# Minibinder designs against a Bacteroidota acyltransferase

A phenylalanine stood out from a hydrophobic helix of this Bacteroidota acyltransferase, with leucines, isoleucines and a tryptophan around it. Neighbouring strands and loops offered a more polar, largely basic surface.

Target sequence: MLNKILILAFKSIRELKYHIWPPITTLFTKILLKLNGAKFSSVHSSGIPVIHISRNGVFEAGKNFVLGNSRDSYVSGLQGKCKIEVRNGAVLRIGNSVGLTLTTIICHEQITIEDNVNIGVGVHVFDTDFHSLNHEFRRDSKLDRENKKTKPILIKNDVFIGAHSIILKGVTIGENSVIGAGSVVTKSIPANVIAAGNPCRVIRELI

Starting 66-residue binder: SSDDELLKLFSEFFPEAAAAVLKIKAESDDDDDSDEGNEKIEEIFEKNVLGSPKFAEFLALVRALN

Structure prediction before any mutation:
Amino acid sequence: MLNKILILAFKSIRELKYHIWPPITTLFTKILLKLNGAKFSSVHSSGIPVIHISRNGVFEAGKNFVLGNSRDSYVSGLQGKCKIEVRNGAVLRIGNSVGLTLTTIICHEQITIEDNVNIGVGVHVFDTDFHSLNHEFRRDSKLDRENKKTKPILIKNDVFIGAHSIILKGVTIGENSVIGAGSVVTKSIPANVIAAGNPCRVIRELI
Amino acid sequence: SSDDELLKLFSEFFPEAAAAVLKIKAESDDDDDSDEGNEKIEEIFEKNVLGSPKFAEFLALVRALN
């Protein structure tokens, strides 16, 4: 009798957590976004992401913005959180029906993600080199930061980015294209293709 | 909007938690890439909000907004 009661209590607690925790973490994520000055139409978050929007940074998201983080991302089995960083003067715009799972976005200039974009687990999107390519500037943290290169990224409608891919500065990914898992995208990808590899290259056209 | 009302209600129920989060964000600079600030924010949510005796009342009022 006691073991049966404990099992029923455990299963009841698990069902409450499964149905209650994502609404709570969504609530906290909304508060966190608002405190960071972000604008969004609607968001759902499983877990709480890492969000850093500088004073003059702009982050906007449309409808059905979905975030998956490891604390509540049992399906992935991976550890980590989404991370969204928007530097002072930078602009991150996310369209409608975009899902991020353990995705890192570092925006030092401009990143635009259009509608219905699917981003696989552990993808990184960086519009910055982070450091100057000049070794003399790298010796001084201020000169290094001031002389790093950035270039806008555009991920167009209906793009699918495979897990663990890296999207580098200045890349445009054309609509409907699929980026294979584990790719390093250093150059723009045309619309309606499958591309993969490091460096990422077009494999074939989609219909 | 209901999300602006949410922030207002949160700040009324948990003023110290809201102030602590805002302080962490105000003290960050552009070249700080540490996750330390966000770990502190999660701690604030877990200890000062979820652990508060007012949390159930807060949730009830949040549901009334929807």
């Amino acid at each position: 009798m006691l073991n049966k009661i404990l099992i029923l209590a455990f299963k009841s607690i698990r069902e409450l957590k499964y149905h209650i925790w994502p609404p709570i973490t969504t609530l906290f994520t909304k508060i966190l976004l608002k405190l960071n000055g972000a604008k969004f139409s609607s968001v759902h978050s499983s877990g709480i992401p890492v969000i850093h929007i500088s004073r003059n940074g702009v982050f906007e998201a449309g409808k059905n913005f979905v975030l998956g983080n490891s604390r509540d991302s049992y399906v992935s089995g991976l550890q980590g959180k989404c991370k969204i960083e928007v530097r002072n003067g930078a602009v991150l715009r996310i369209g409608n029906s975009v899902g991020l799972t353990l995705t890192t976005i570092i925006c030092h200039e401009q990143i635009t993600i259009e509608d219905n974009v699917n981003i696989g687990v552990g993808v990184h999107v960086f519009d910055t080199d982070f450091h100057s390519l000049n070794h003399e500037f790298r010796r001084d943290s201020k000169l290094d930061r001031e002389n790093k290169k950035t270039k806008p990224i555009l991920i167009k409608n209906d793009v699918f980015i495979g897990a663990h891919s890296i999207i580098l500065k200045g890349v445009t990914i054309g609509e409907n294209s699929v980026i294979g898992a584990g790719s390093v995208v250093t150059k723009s990808i045309p619309a309606n293709v499958i591309a993969a590899g490091n460096p990422c290259r077009v494999i074939r056209e989609l219909i | 909007s209901s999300d602006d009302e949410l922030l207002k209600l949160f700040s009324e129920f948990f003023p110290e938690a809201a102030a602590a989060v805002l302080k962490i964000k105000a003290e960050s600079d552009d070249d700080d890439d540490s996750d330390e600030g966000n770990e502190k924010i999660e701690e604030i949510f877990e200890k000062n909000v979820l652990g508060s005796p007012k949390f159930a009342e807060f949730l009830a009022l949040v549901r009334a907004l929807n």

Every structure here was predicted, and every binding outcome was computed from those models rather than measured.

Initially, binder F45, V49, L50 and F55 surrounded target F28, while binder L6, L7, F10, V21 and L22 covered target I31 and L35. Acidic binder residues formed salt bridges around this patch.

## 1. D3→H + F45→A

D3→H + F45→A was computed against the starting design, the first parent; the outcome was negative for binding. Binder D3 had paired with target K30 and touched F40, and binder F45 had rested on target F28. The variant could not be placed reliably, and either lost interaction might have mattered.

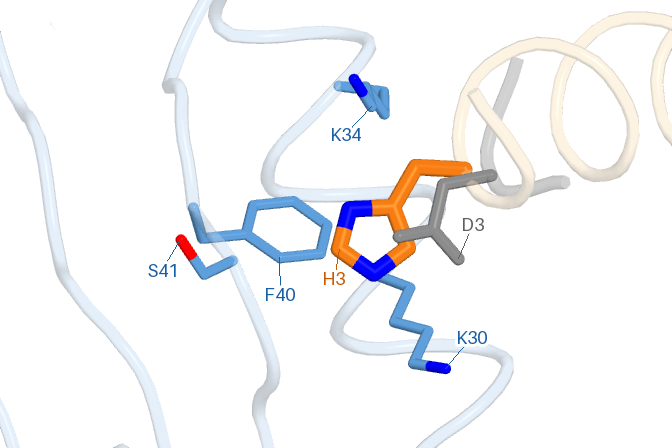
D3→H overlaid on the parent's pose, with the old side chain gray, the new one orange, and target K30, K34, F40 and S41 blue. These views use one predicted model apiece and draw its polar contacts as dashes; some don't hold up in repeat predictions, and the text doesn't count them.

## 2. L22→N

As a result of L22→N, predicted affinity was lost. The leucine, in helix 2, had lain against target L35. No dependable pose emerged, but a polar amide probably suited that hydrocarbon surface poorly.

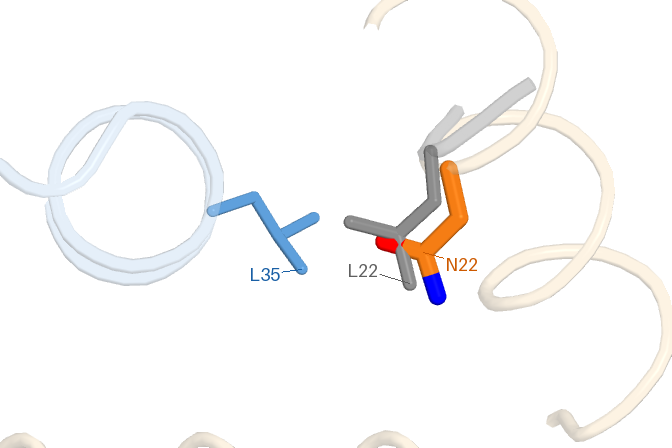
L22→N overlaid on the parent's pose beside target L35.

## 3. D3→N + K25→H

D3→N + K25→H, when placed in the parent, favorably shifted modelled binding, and both were kept. Binder N3 gave up the salt bridge to target K30 but touched K34 and hydrogen-bonded to the F40 backbone. Where binder K25 had only leaned on target N36, histidine hydrogen-bonded to N36 and the I51 backbone and contacted H52. These gains apparently outweighed the losses, which included binder D35's bridge to target K83.

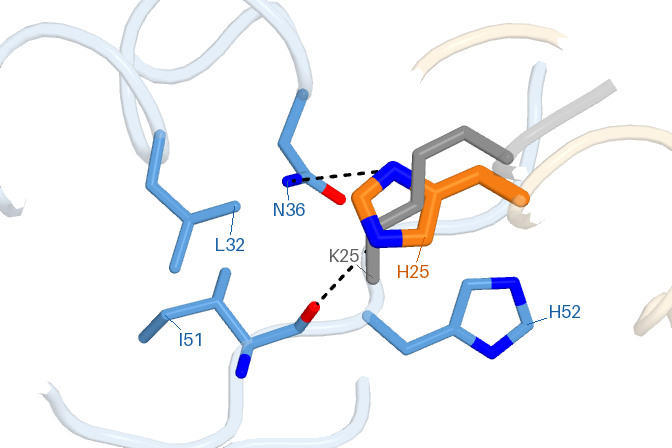
K25→H among target L32, N36, I51 and H52.

## 4. D29→E

The D29→E substitution greatly reduced predicted affinity. This binder loop aspartate had only grazed target H52, and the variant had no reliable placement, so contacts did not explain the cost of one extra methylene.

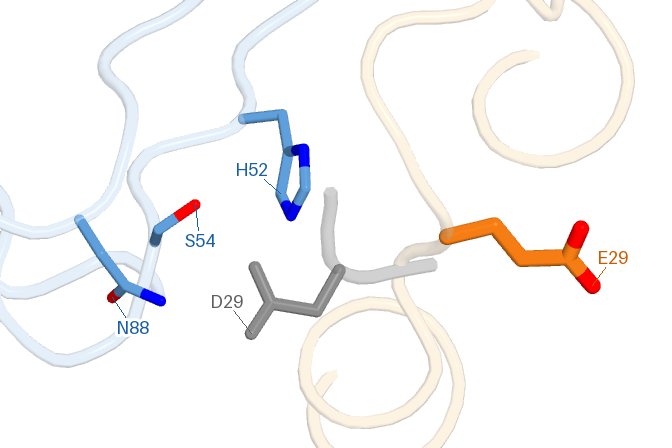
D29→E overlaid on the parent's pose near target H52, S54 and N88.

## 5. F10→W + H25→N

Computed against the parent, F10→W + H25→N was strongly negative for binding. Binder F10 had covered target I31, and binder H25 had linked target N36, I51 and H52. The new pose was uncertain; a bulkier indole, a shorter amide, or both may have spoiled the fit.

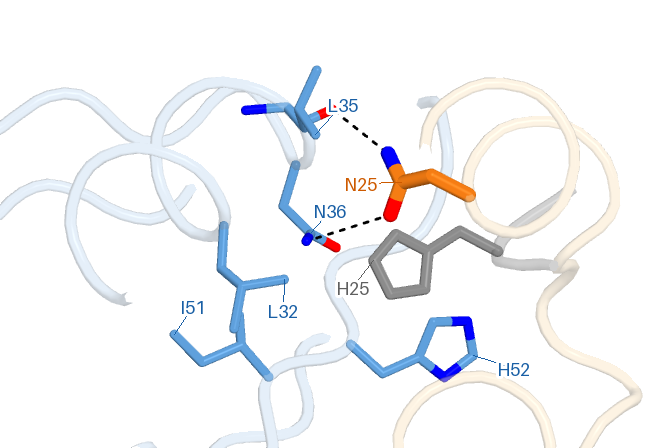
H25→N with target L32, L35, N36, I51 and H52.

## 6. L50→G

With L50→G, much of the expected affinity was lost. The leucine, in helix 3, had spanned target W21, I24 and F28. No convincing pose remained; glycine presumably left those residues uncovered and may have loosened the helix.

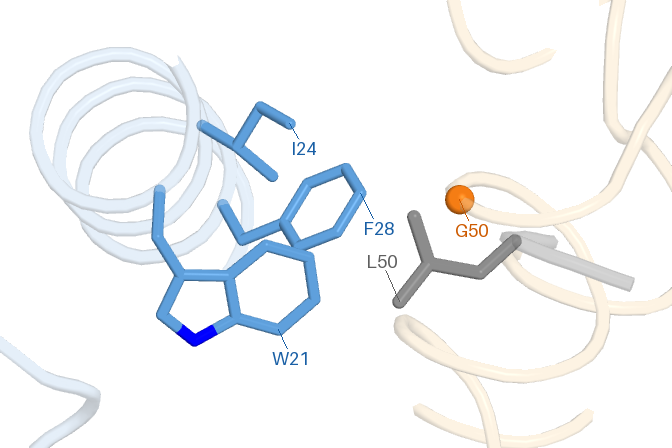
L50→G facing target W21, I24 and F28.

## 7. D29→N

Placed in the parent, D29→N shifted predicted binding very unfavorably. The aspartate's faint contact with target H52 offered no explanation, and the variant's position was unresolved. Since glutamate had also fared badly, both charge and length may have mattered to this loop.

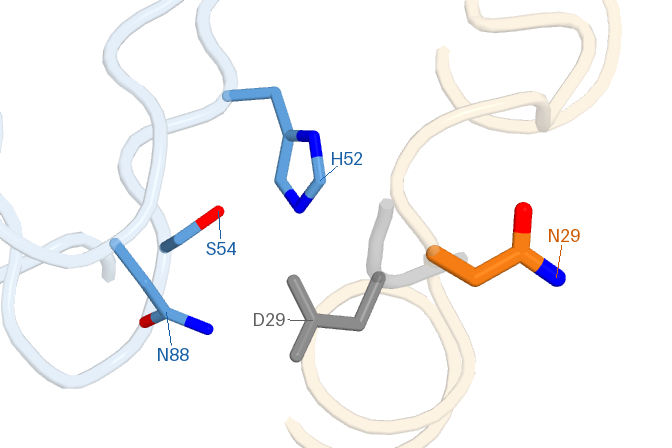
D29→N superimposed on the parent's pose by target H52, S54 and N88.

## 8. S34→V

The S34→V substitution enhanced predicted affinity and was carried forward. In helix 3, a hydrogen bond to target K83 gave way to packing against target H52, whose ring plausibly suited a small hydrophobic neighbour. Binder D35 regained its bridge to target K83, while binder D30 lost a backbone hydrogen bond to target R87.

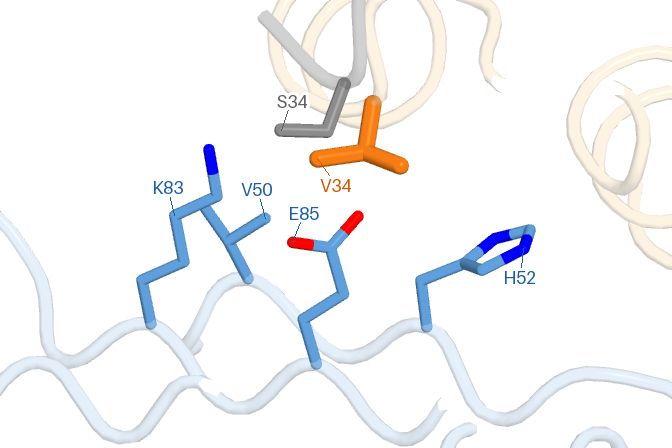
S34→V amid target V50, H52, K83 and E85.

## 9. N38→G

N38→G was computed as positive for binding and joined the parent. Asparagine had pressed on target V50; glycine merely brushed V50, I51 and H52. Removing the side chain seemingly let the binder resettle: its F10 reached target F28, and its I24 gained packing and a backbone hydrogen bond with target H52. Binder N3 and L6 shed some contacts.

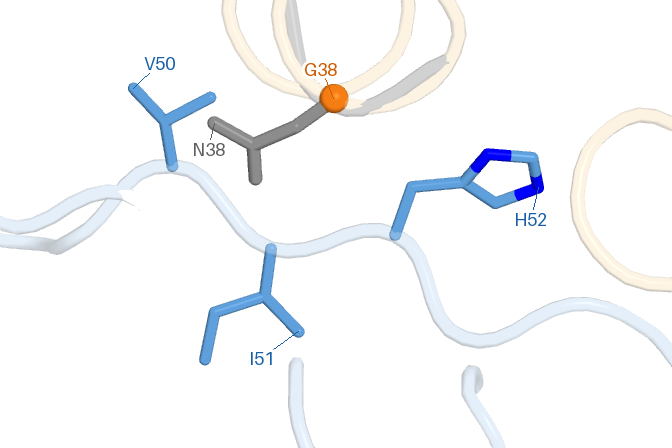
N38→G by target V50, I51 and H52, with the old binder laid onto the new pose.

## 10. K8→E + A26→D

As a result of K8→E + A26→D, modelled affinity was gained, and both stayed. Binder position 8 had no lasting contact either way, and position 26 kept its backbone hydrogen bond to target R55. Loop contacts rearranged, with binder D29 engaging target R87 and the N88 backbone, and binder D33 leaving the like-charged target D144. Added negative charge may have suited this basic surface.

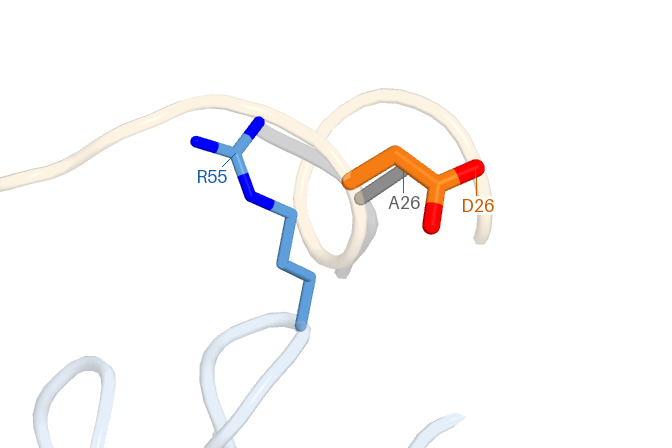
A26→D beside target R55.

## 11. D29→E + D30→R

D29→E + D30→R, placed in the parent, sharply worsened predicted binding. Binder D29 had hydrogen-bonded to target S54, R87 and N88; glutamate scarcely reached N88. Binder D30's backbone had bonded to target R145, whereas arginine brought positive charge against target R87, probably a repulsion. Binder D31 also lost its bridge to target R145.

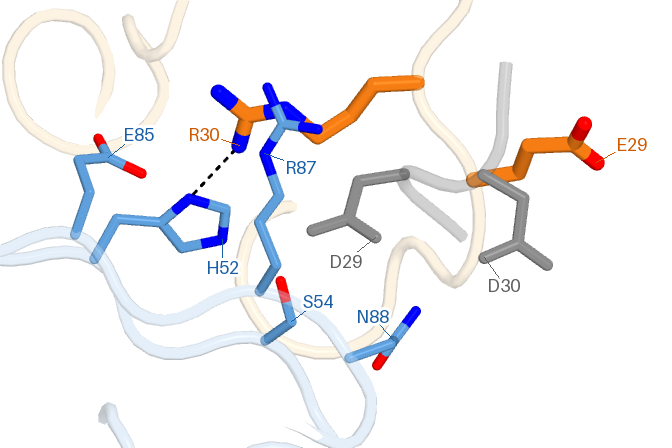
D29→E + D30→R with target H52, S54, E85, R87 and N88.

## 12. I41→T + E46→M

The I41→T + E46→M substitutions reduced expected affinity. Binder I41 had contacted target H52; threonine only skimmed target L32. Methionine met target W21 and F28, replacing a glutamate that had hydrogen-bonded to target H19 near the like-charged E15. The binder shifted and lost the contacts gained with G38, perhaps outweighing the new packing.

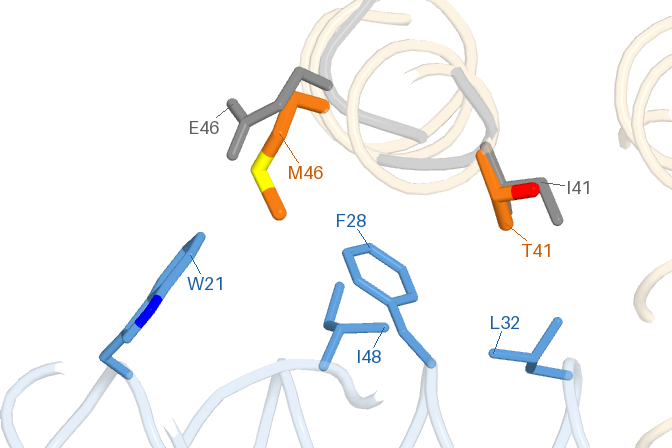
I41→T + E46→M near target W21, F28, L32 and I48, with the old binder laid onto the new pose.

## 13. E46→M

Computed alone against the parent, E46→M was strongly negative for binding. Methionine forfeited the hydrogen bond to target H19 and this time found no steady partner. That bond may have been worth more than relief from target E15's charge.

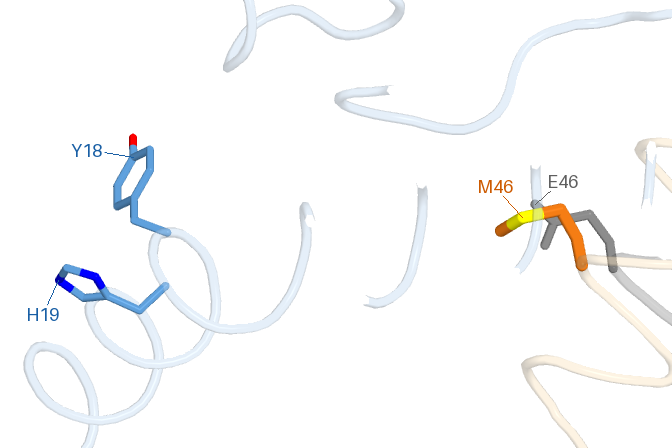
E46→M with target Y18 and H19.

## 14. D29→Q

As a result of D29→Q, predicted affinity fell. Glutamine hydrogen-bonded to target H52 and S54 but lacked aspartate's bonds to R87 and N88, and binder D31 lost a backbone bond to target R145. The loop again appeared to prefer a short carboxylate.

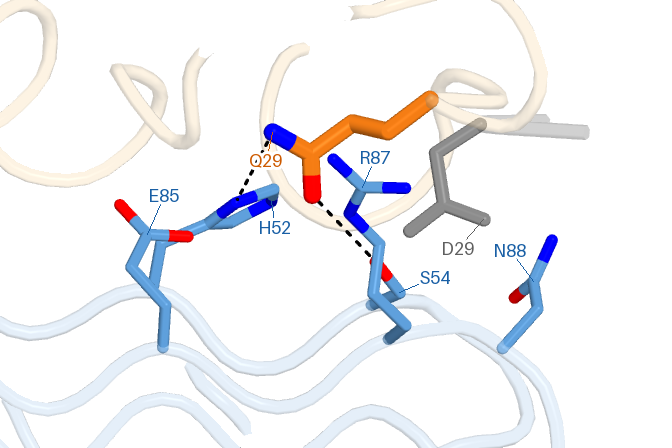
D29→Q among target H52, S54, E85, R87 and N88.

## 15. G37→F

G37→F, introduced into the parent, shifted modelled binding very unfavorably. The glycine backbone had hydrogen-bonded to target E85; phenylalanine instead lay on target H52. The pose moved and binder I24 lost its hold on that histidine, suggesting the ring obstructed helix 3's close approach.

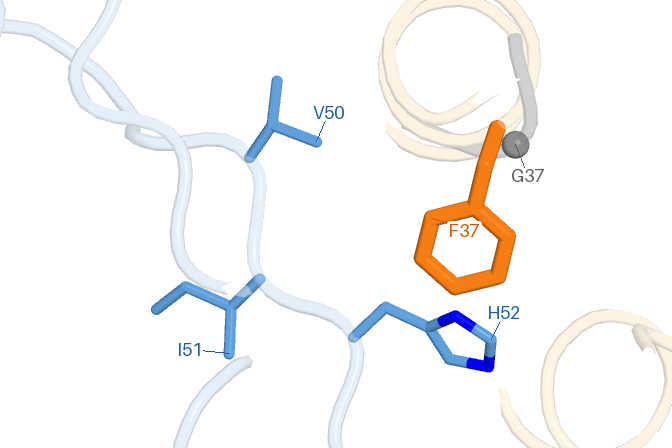
G37→F by target V50, I51 and H52, with the old binder laid onto the new pose.

## 16. A18→H + S28→Y + E39→R + I41→V

Together, A18→H + S28→Y + E39→R + I41→V enhanced predicted affinity and became the parent. Binder H18 packed against target L35, which alanine had hardly reached. Binder Y28 and V41 only grazed target H52 and L32, respectively. Binder R39 had no steady partner, abandoning glutamate's bridge to target K83 but also its proximity to acidic E85. In the shifted pose, binder H25 replaced binder I24 on target H52 and bonded to target N36. No single substitution could be credited.

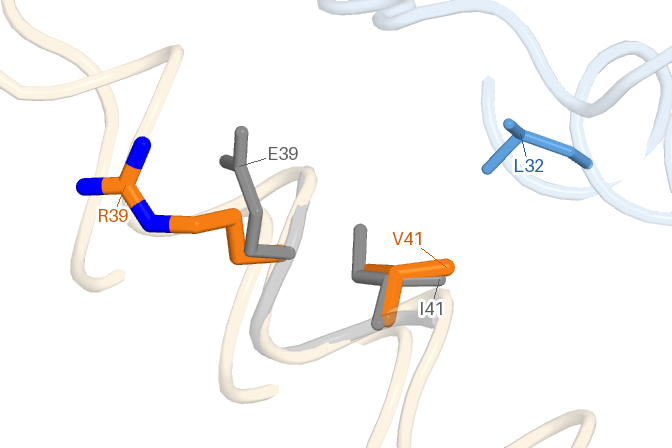
E39→R + I41→V near target L32, with the old binder laid onto the new pose.

## 17. H25→V

H25→V was computed as negative for binding. Histidine had hydrogen-bonded to target N36, H52 and I53; valine simply touched N36, probably because its short, nonpolar side chain could not sustain that network. Binder L22 also left target L35, and binder D26 lost its bridge to target R55.

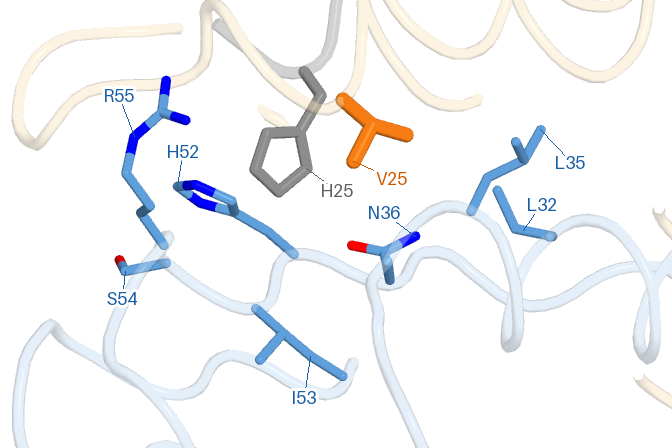
H25→V with target L32, L35, N36, H52, I53, S54 and R55.

## What the predictions favored

Design 16 was best overall, with a confidently modelled interface and far better predicted binding than the start.

Its sequence: SSNDELLELFSEFFPEAHAAVLKIHDEYDDDDDVDEGGRKVEEIFEKNVLGSPKFAEFLALVRALN

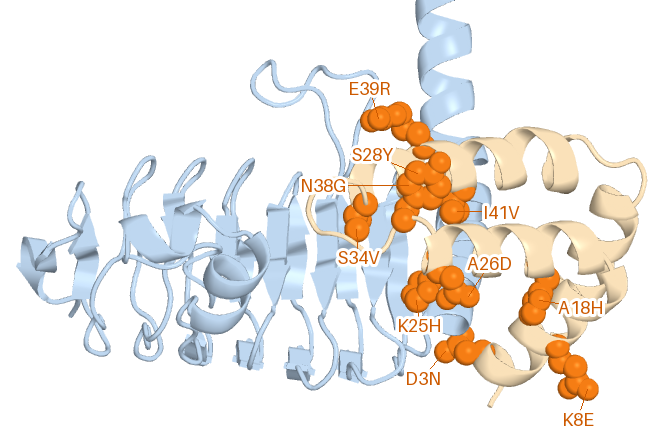
The final complex, with the target pale blue, the binder pale orange, and side chains differing from the start as orange spheres.

The predictions favored substantial hydrophobic side chains over the target's helix: binder F45, V49, L50 and F55 around target F28, and binder L6, L7, F10, V21 and L22 along target I31 and L35. Beside the strands, they favored a hydrogen-bonding histidine at binder position 25, valine at 34, and glycines at 37 and 38. At the rim, acidic binder D4, D26, D31, D35 and E42 paired with target K34, R55, R87, K83 and K81, respectively.

They disfavored stripping side chains from the hydrophobic patch or making it polar, a bulky ring at binder position 37, methionine at 46, and every replacement tried for binder D29, however conservative.